Researcher: The surface to be covered is a run of helices and short loops, mixing aromatic and charged side chains, on a tetratricopeptide repeat family protein from Streptococcus.

The target sequence is MDEPLKAAWQAFFEGNLDLAAKLEGELTGESFSSLHLRAYLAVEAKDFSRAAKTLQTYLARAQAQSDKENEHVAYHQLGYVARSAGDFLQALEWIEKEAAFLARHFPEDHYRQSVNLYEQGYIKLKLGQTNQAEKLLQQALTYALETDDLINQACAYRGLGEMNQAIGKGQAARCNFAAAIRLFEQAGDTIGQAEAEKLLASCV

The starting minibinder, 74 residues long, is MTREEKVKEAKEALRKALEELKEKGDDSIYNSGVLKALRNLISVFSKDGSFSSSKDGNSYDFFPRDAIEVIISD

How are changes to the binder judged?

Modeller: Each variant is compared with the reference, meaning the best design so far. All structures and outcomes here are computed rather than measured, so experiments could disagree.

Researcher: What does p.Val70Asp do, in the binder's third helix?

Modeller: It is predicted to improve binding, and this variant becomes the reference. Valine rests against target Met1 and Lys6, whereas aspartate lies against target Leu5 and hydrogen-bonds to Ser33. That hydroxyl probably favors a polar partner. Contacts also shift elsewhere, with binder Ser50 gaining a hydrogen bond to the backbone of target Phe13, so the benefit may not be wholly local.

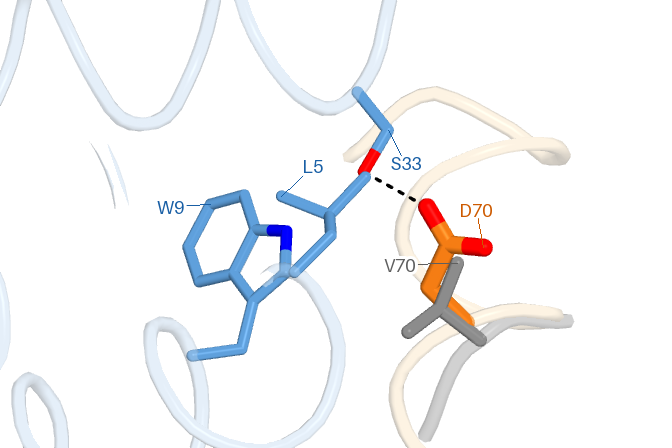
The p.Val70Asp change, with the old binder laid onto the new pose, the old side chain gray, the new one orange, and target Leu5, Trp9 and Ser33 blue. Each close-up shows one of several predicted models, with close polar atoms joined by dashes; the description keeps to bonds found in a majority of the models.

Researcher: What about p.Ser46Asn in the second helix, with p.Gly57Ile and p.Ser59Phe in the long loop that follows?

Modeller: This variant is expected to be a weaker binder, so the reference stays. Binder Gly57 makes backbone hydrogen bonds to target Arg83, Tyr118 and Arg158, while isoleucine only grazes Ile151 and Cys155. Binder position 59 leaves target Tyr118 and Glu119 for Tyr40, Val43, Gln77 and Tyr80, and binder Asn46 finds no lasting partner. The pose shifts, perhaps to accommodate the bulkier loop, but no single change can be blamed.

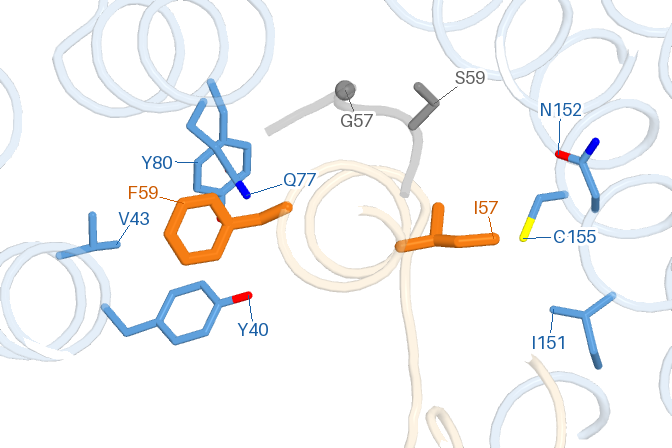
The p.Ser59Phe and p.Gly57Ile changes near target Tyr40, Gln77, Tyr80 and Ile151, with the old binder laid onto the new pose.

Researcher: And p.Ser59Ala alone?

Modeller: Predicted binding is about the same, and the change is not kept. Alanine loses serine's side-chain hydrogen bond to target Glu119 but keeps the backbone one, stays against Tyr118 and adds contact with Cys155. The hydroxyl therefore seems dispensable.

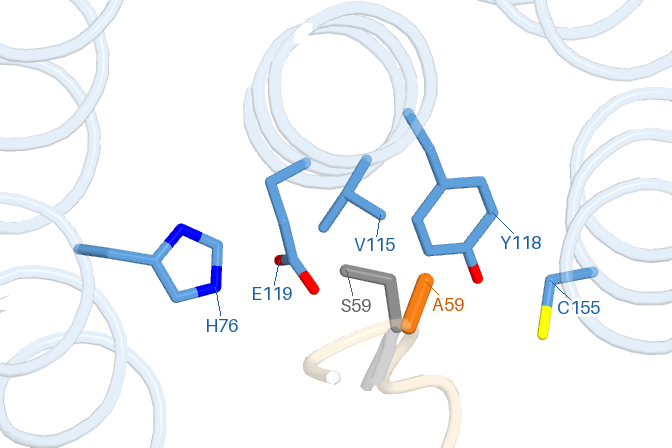
The p.Ser59Ala change beside target Tyr118, Glu119 and Cys155.

Researcher: How does p.Asp70Ile fare?

Modeller: It is predicted to impair binding, so aspartate stays. Isoleucine touches target Asp2, Leu5 and Lys6 but cannot hydrogen-bond to Ser33 through its side chain. With both valine and isoleucine behind aspartate, this spot appears to reward a polar interaction over hydrophobic contact alone.

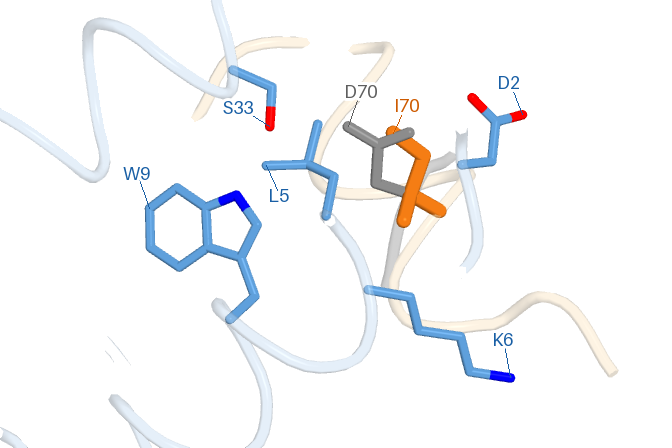
The p.Asp70Ile change among target Asp2, Leu5, Lys6 and Ser33.

Researcher: One helical turn away, what comes of p.Asp66His?

Modeller: The variant is expected to be a weaker binder and is set aside. Both side chains lie against target Phe32, so that contact does not explain it. The cost may be indirect: binder Ser52 loses its hydrogen bond to target Asp189, and binder Asp70 comes away from target Leu5.

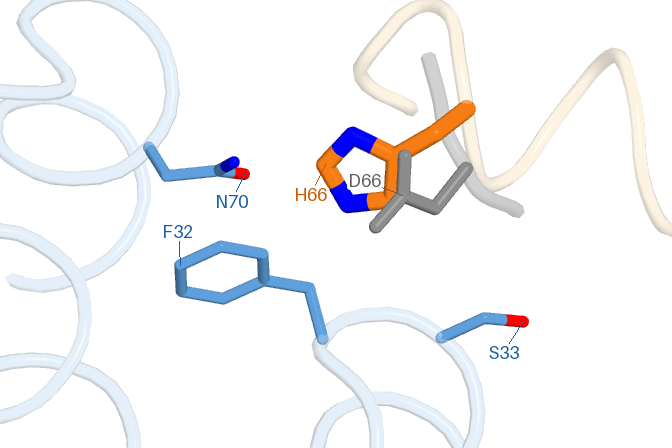
The p.Asp66His change near target Phe32, Ser33 and Asn70.

Researcher: What does p.Arg3Tyr do in the first helix?

Modeller: This change is predicted to improve binding and is carried forward. Arginine lies against target Glu14 and forms a salt bridge with it. Tyrosine keeps the contact and offers a hydrogen bond instead, while binder Asp66 gains contact with target Ser33. A rigid ring may cost less to hold in place than a flexible arginine, which could outweigh the lost charge pairing.

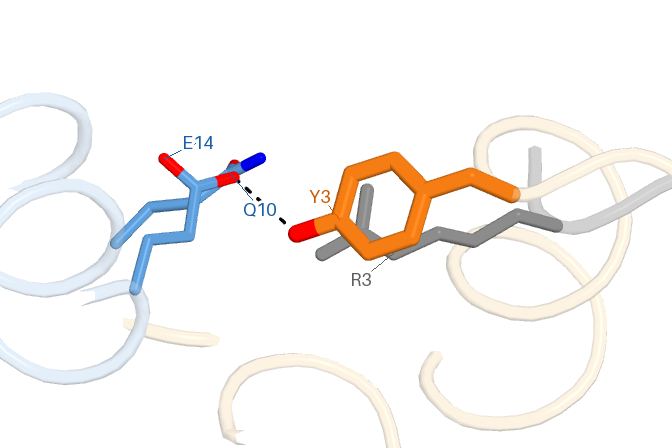
The p.Arg3Tyr change beside target Gln10 and Glu14.

Researcher: And p.Ile29Tyr, in the loop before the second helix?

Modeller: Here tyrosine is predicted to impair binding, so isoleucine remains. Isoleucine only brushes target Glu69, and tyrosine makes no consistent contact with the target. So small a difference leaves the result largely unexplained.

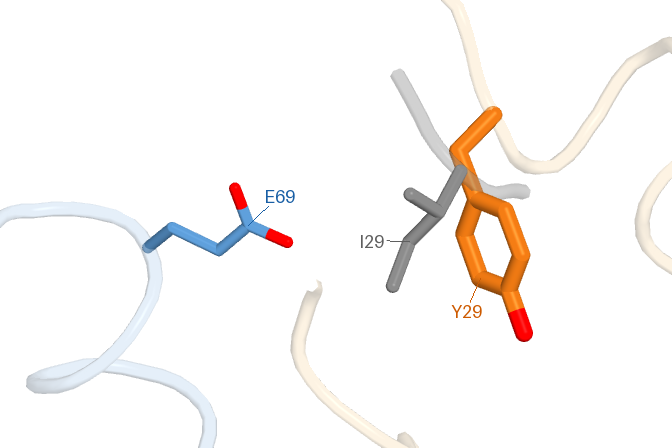
The p.Ile29Tyr change near target Glu69.

Researcher: What happens with p.Leu35Val in the second helix?

Modeller: Expected binding is essentially unchanged, and the reference keeps leucine. Either side chain reaches target Tyr111, suggesting that the shorter one suffices. Changes elsewhere may offset each other: binder Ile29 and Tyr30 settle against target Glu69, while binder Phe62 loses contact with target Tyr111.

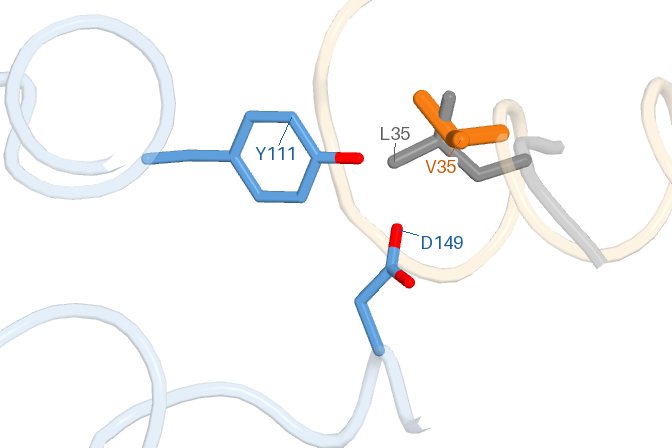
The p.Leu35Val change beside target Tyr111 and Asp149.

Researcher: How about p.Ser28Tyr, back in the preceding loop?

Modeller: It makes little difference to predicted binding and is not adopted. Serine is scarcely in touch with target Asp109 and Arg112, while tyrosine leans on Asp109 and hydrogen-bonds to it. However, binder Ser46 and Ser50 lose their hydrogen bonds to the backbone of target Phe13, which may cancel the gain.

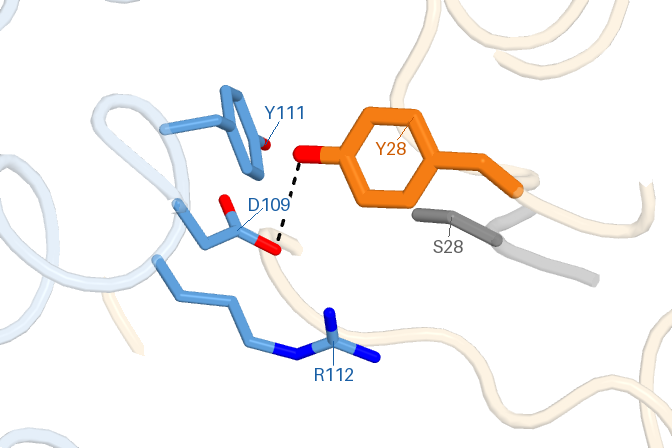
The p.Ser28Tyr change near target Asp109, Tyr111 and Arg112.

Researcher: What about the trial combining the loop changes p.Ser28Asn, p.Ser54Thr and p.Ser59Ala?

Modeller: That variant is expected to be a stronger binder, and all three changes enter the reference. Binder Asn28 hydrogen-bonds to target Asp109 and Arg112, as suits an amide that can both donate and accept. Binder Thr54 keeps serine's contacts with target Phe184 and Asp189 and adds Cys155, though a backbone hydrogen bond to Arg158 goes. Binder Ala59 stays by target Tyr118 and Glu119, and binder Lys36 gains a salt bridge with target Asp148. Alanine alone is about neutral, which points toward the other changes, but this trial cannot separate them.

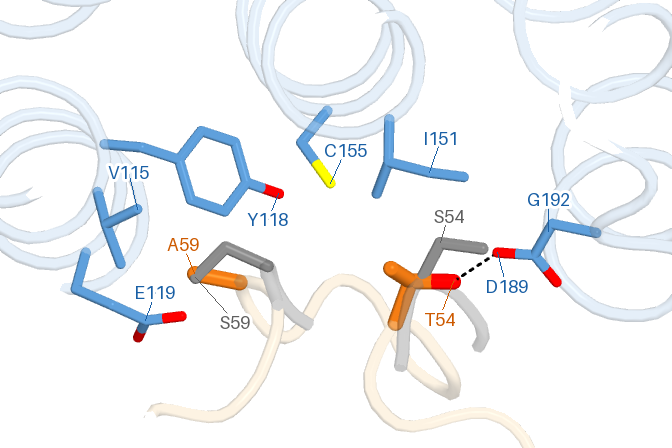
The p.Ser54Thr and p.Ser59Ala changes among target Tyr118, Glu119, Cys155 and Asp189.

Researcher: What is the effect of p.Phe62Ala, in the long loop?

Modeller: It is predicted to impair binding, so phenylalanine stays. The ring nestles among target His72, Val73, His76, Tyr111, Arg112 and Val115. Alanine gives all that up for contact with target Gln77 and a backbone hydrogen bond to His36. A methyl group is probably too small to fill this pocket.

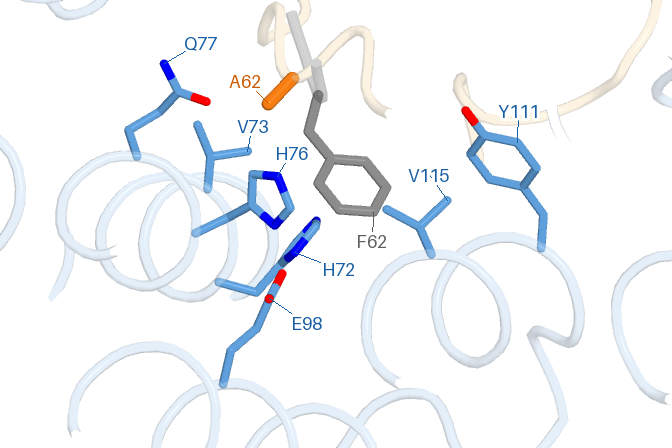
The p.Phe62Ala change among target His72, Val73, His76, Tyr111 and Val115.

Researcher: And p.Ile71Phe in the third helix?

Modeller: Binding is expected to stay about level, and the reference is unchanged. Both residues sit against target Trp9 and Phe13, while contacts elsewhere come and go. This aromatic patch seems to accept either hydrophobic side chain, with no evident advantage for a ring.

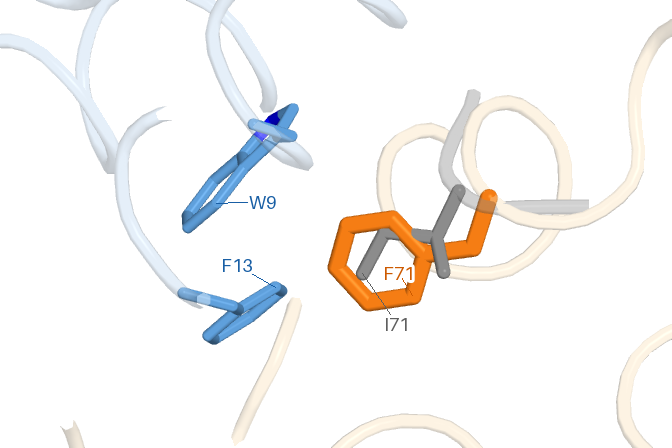
The p.Ile71Phe change beside target Trp9 and Phe13.

Researcher: How do p.Ser52Ile, p.Ala59Trp and p.Phe62Gln fare together in the long loop?

Modeller: The result is expected to be a far weaker binder, and none is kept. Binder position 52 loses its hydrogen bond to target Asp189 and its contact with Ile191. Tryptophan only skims target His76 and Glu119, without alanine's backbone hydrogen bond to Glu119, and glutamine makes just glancing contact with the pocket that phenylalanine fills. Loosening several anchors together plausibly explains the large drop, though their shares are unknown.

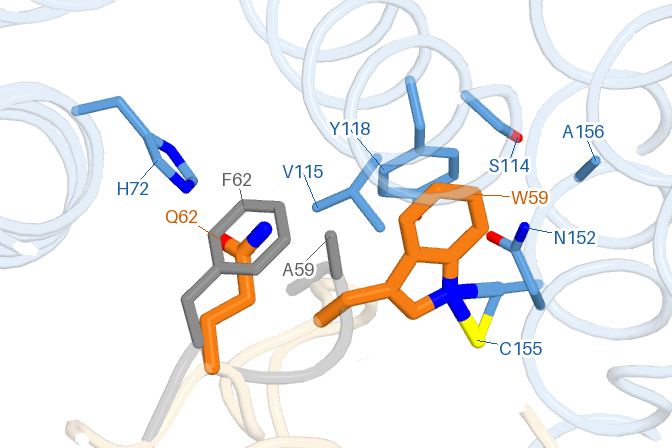
The p.Phe62Gln and p.Ala59Trp changes near target His72, Val115, Tyr118 and Cys155.

Researcher: In the same loop, what about p.Phe51Gly, p.Phe62Ser and p.Pro64Trp?

Modeller: Together they are predicted to impair binding severely, so the reference stands. In the reference, binder Phe51 lies against target Phe12, Phe13 and Tyr40, binder Phe62 fills its pocket, and binder Pro64 meets target His36. The variant cannot be placed reliably on the target, so its contacts are unknown. Removing the phenyl rings and the stiff proline could cost both packing and loop shape.

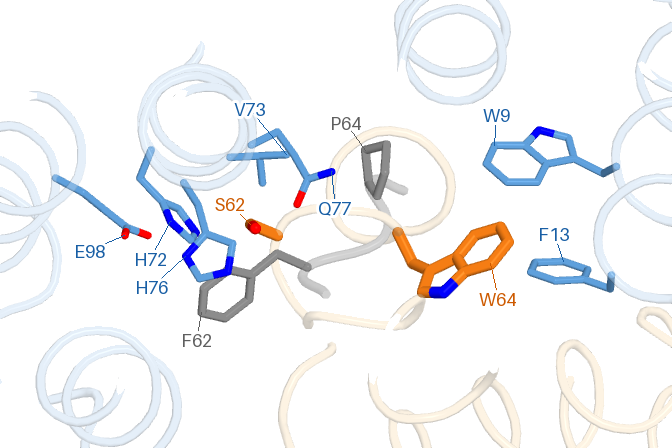
The p.Phe62Ser and p.Pro64Trp changes near target Trp9, Phe13, His72 and His76, with the variant laid onto the earlier design's pose.

Researcher: What does p.Asn28Ser do?

Modeller: Returning to serine is predicted to impair binding, so asparagine stays. The hydrogen bonds to target Asp109 and Arg112 fade to faint contact, and binder Lys36 loses its salt bridge with target Asp148. This isolates binder Asn28 as a contributor to the earlier combined gain. Serine seems too short, while tyrosine bonds to target Asp109 without engaging Arg112.

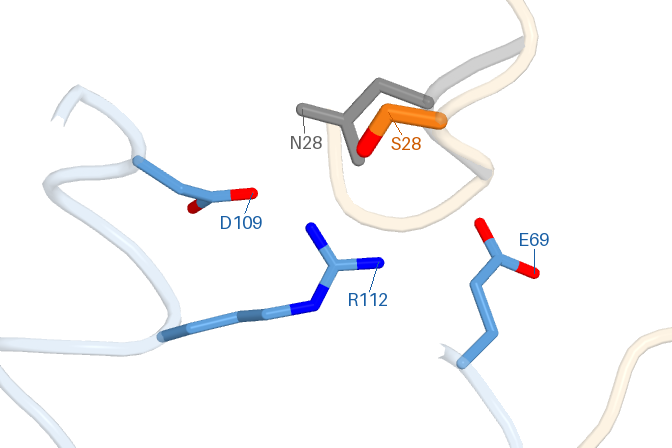
The p.Asn28Ser change near target Glu69, Asp109 and Arg112.

Researcher: And p.Phe45Arg in the second helix?

Modeller: This one is expected to be a weaker binder, so phenylalanine is retained. Its ring covers target Gln10 and Phe13, whereas arginine keeps only Phe13. Neighboring binder Ser46 also loses its hydrogen bond to that residue's backbone. A flexible, charged side chain probably fits this patch less snugly.

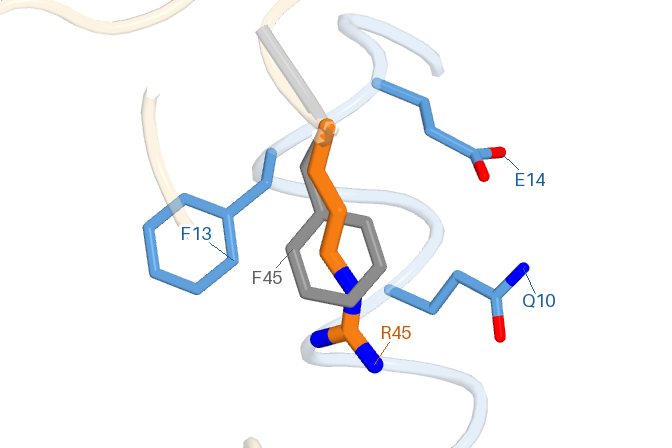
The p.Phe45Arg change beside target Gln10, Phe13 and Glu14.

Researcher: Which design is best overall?

Modeller: The one carrying p.Arg3Tyr, p.Ser28Asn, p.Ser54Thr, p.Ser59Ala and p.Val70Asp. It is expected to be a far stronger binder than the start, and its interface is predicted with confidence.

Its sequence is MTYEEKVKEAKEALRKALEELKEKGDDNIYNSGVLKALRNLISVFSKDGSFSSTKDGNAYDFFPRDAIEDIISD

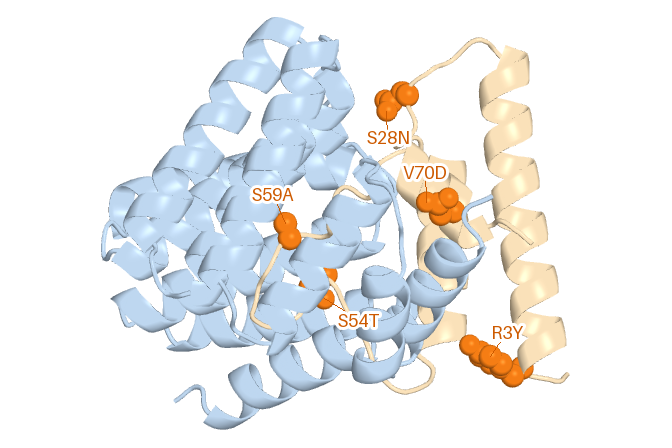
The whole final complex, with the target pale blue, the binder pale orange, and side chains that differ from the start as orange spheres.

Researcher: What does this target want from a binder?

Modeller: The predictions favor hydrophobic anchors surrounded by well-placed hydrogen bonds. Binder Phe62 fills the pocket around target His76 and Tyr111, and binder Phe45 covers target Gln10 and Phe13. Binder Phe51 and Phe63 also meet target Phe13 and Tyr40, though neither is changed alone. Among the polar contacts, the favored binder residues are Tyr3 for target Glu14, Asn28 for target Asp109 and Arg112, and Asp70 for target Ser33. Binder position 35 accepts leucine or valine, 59 serine or alanine, and 71 isoleucine or phenylalanine, while the separate value of Thr54 is unsettled.

The predictions disfavor giving the binder alanine at 62, arginine at 45, or valine or isoleucine at 70, and, for less clear reasons, histidine at 66 or tyrosine at 29. They also lean against bulky side chains at binder positions 52, 57 and 59, where small residues hydrogen-bond to the target, although that evidence comes only from combined changes.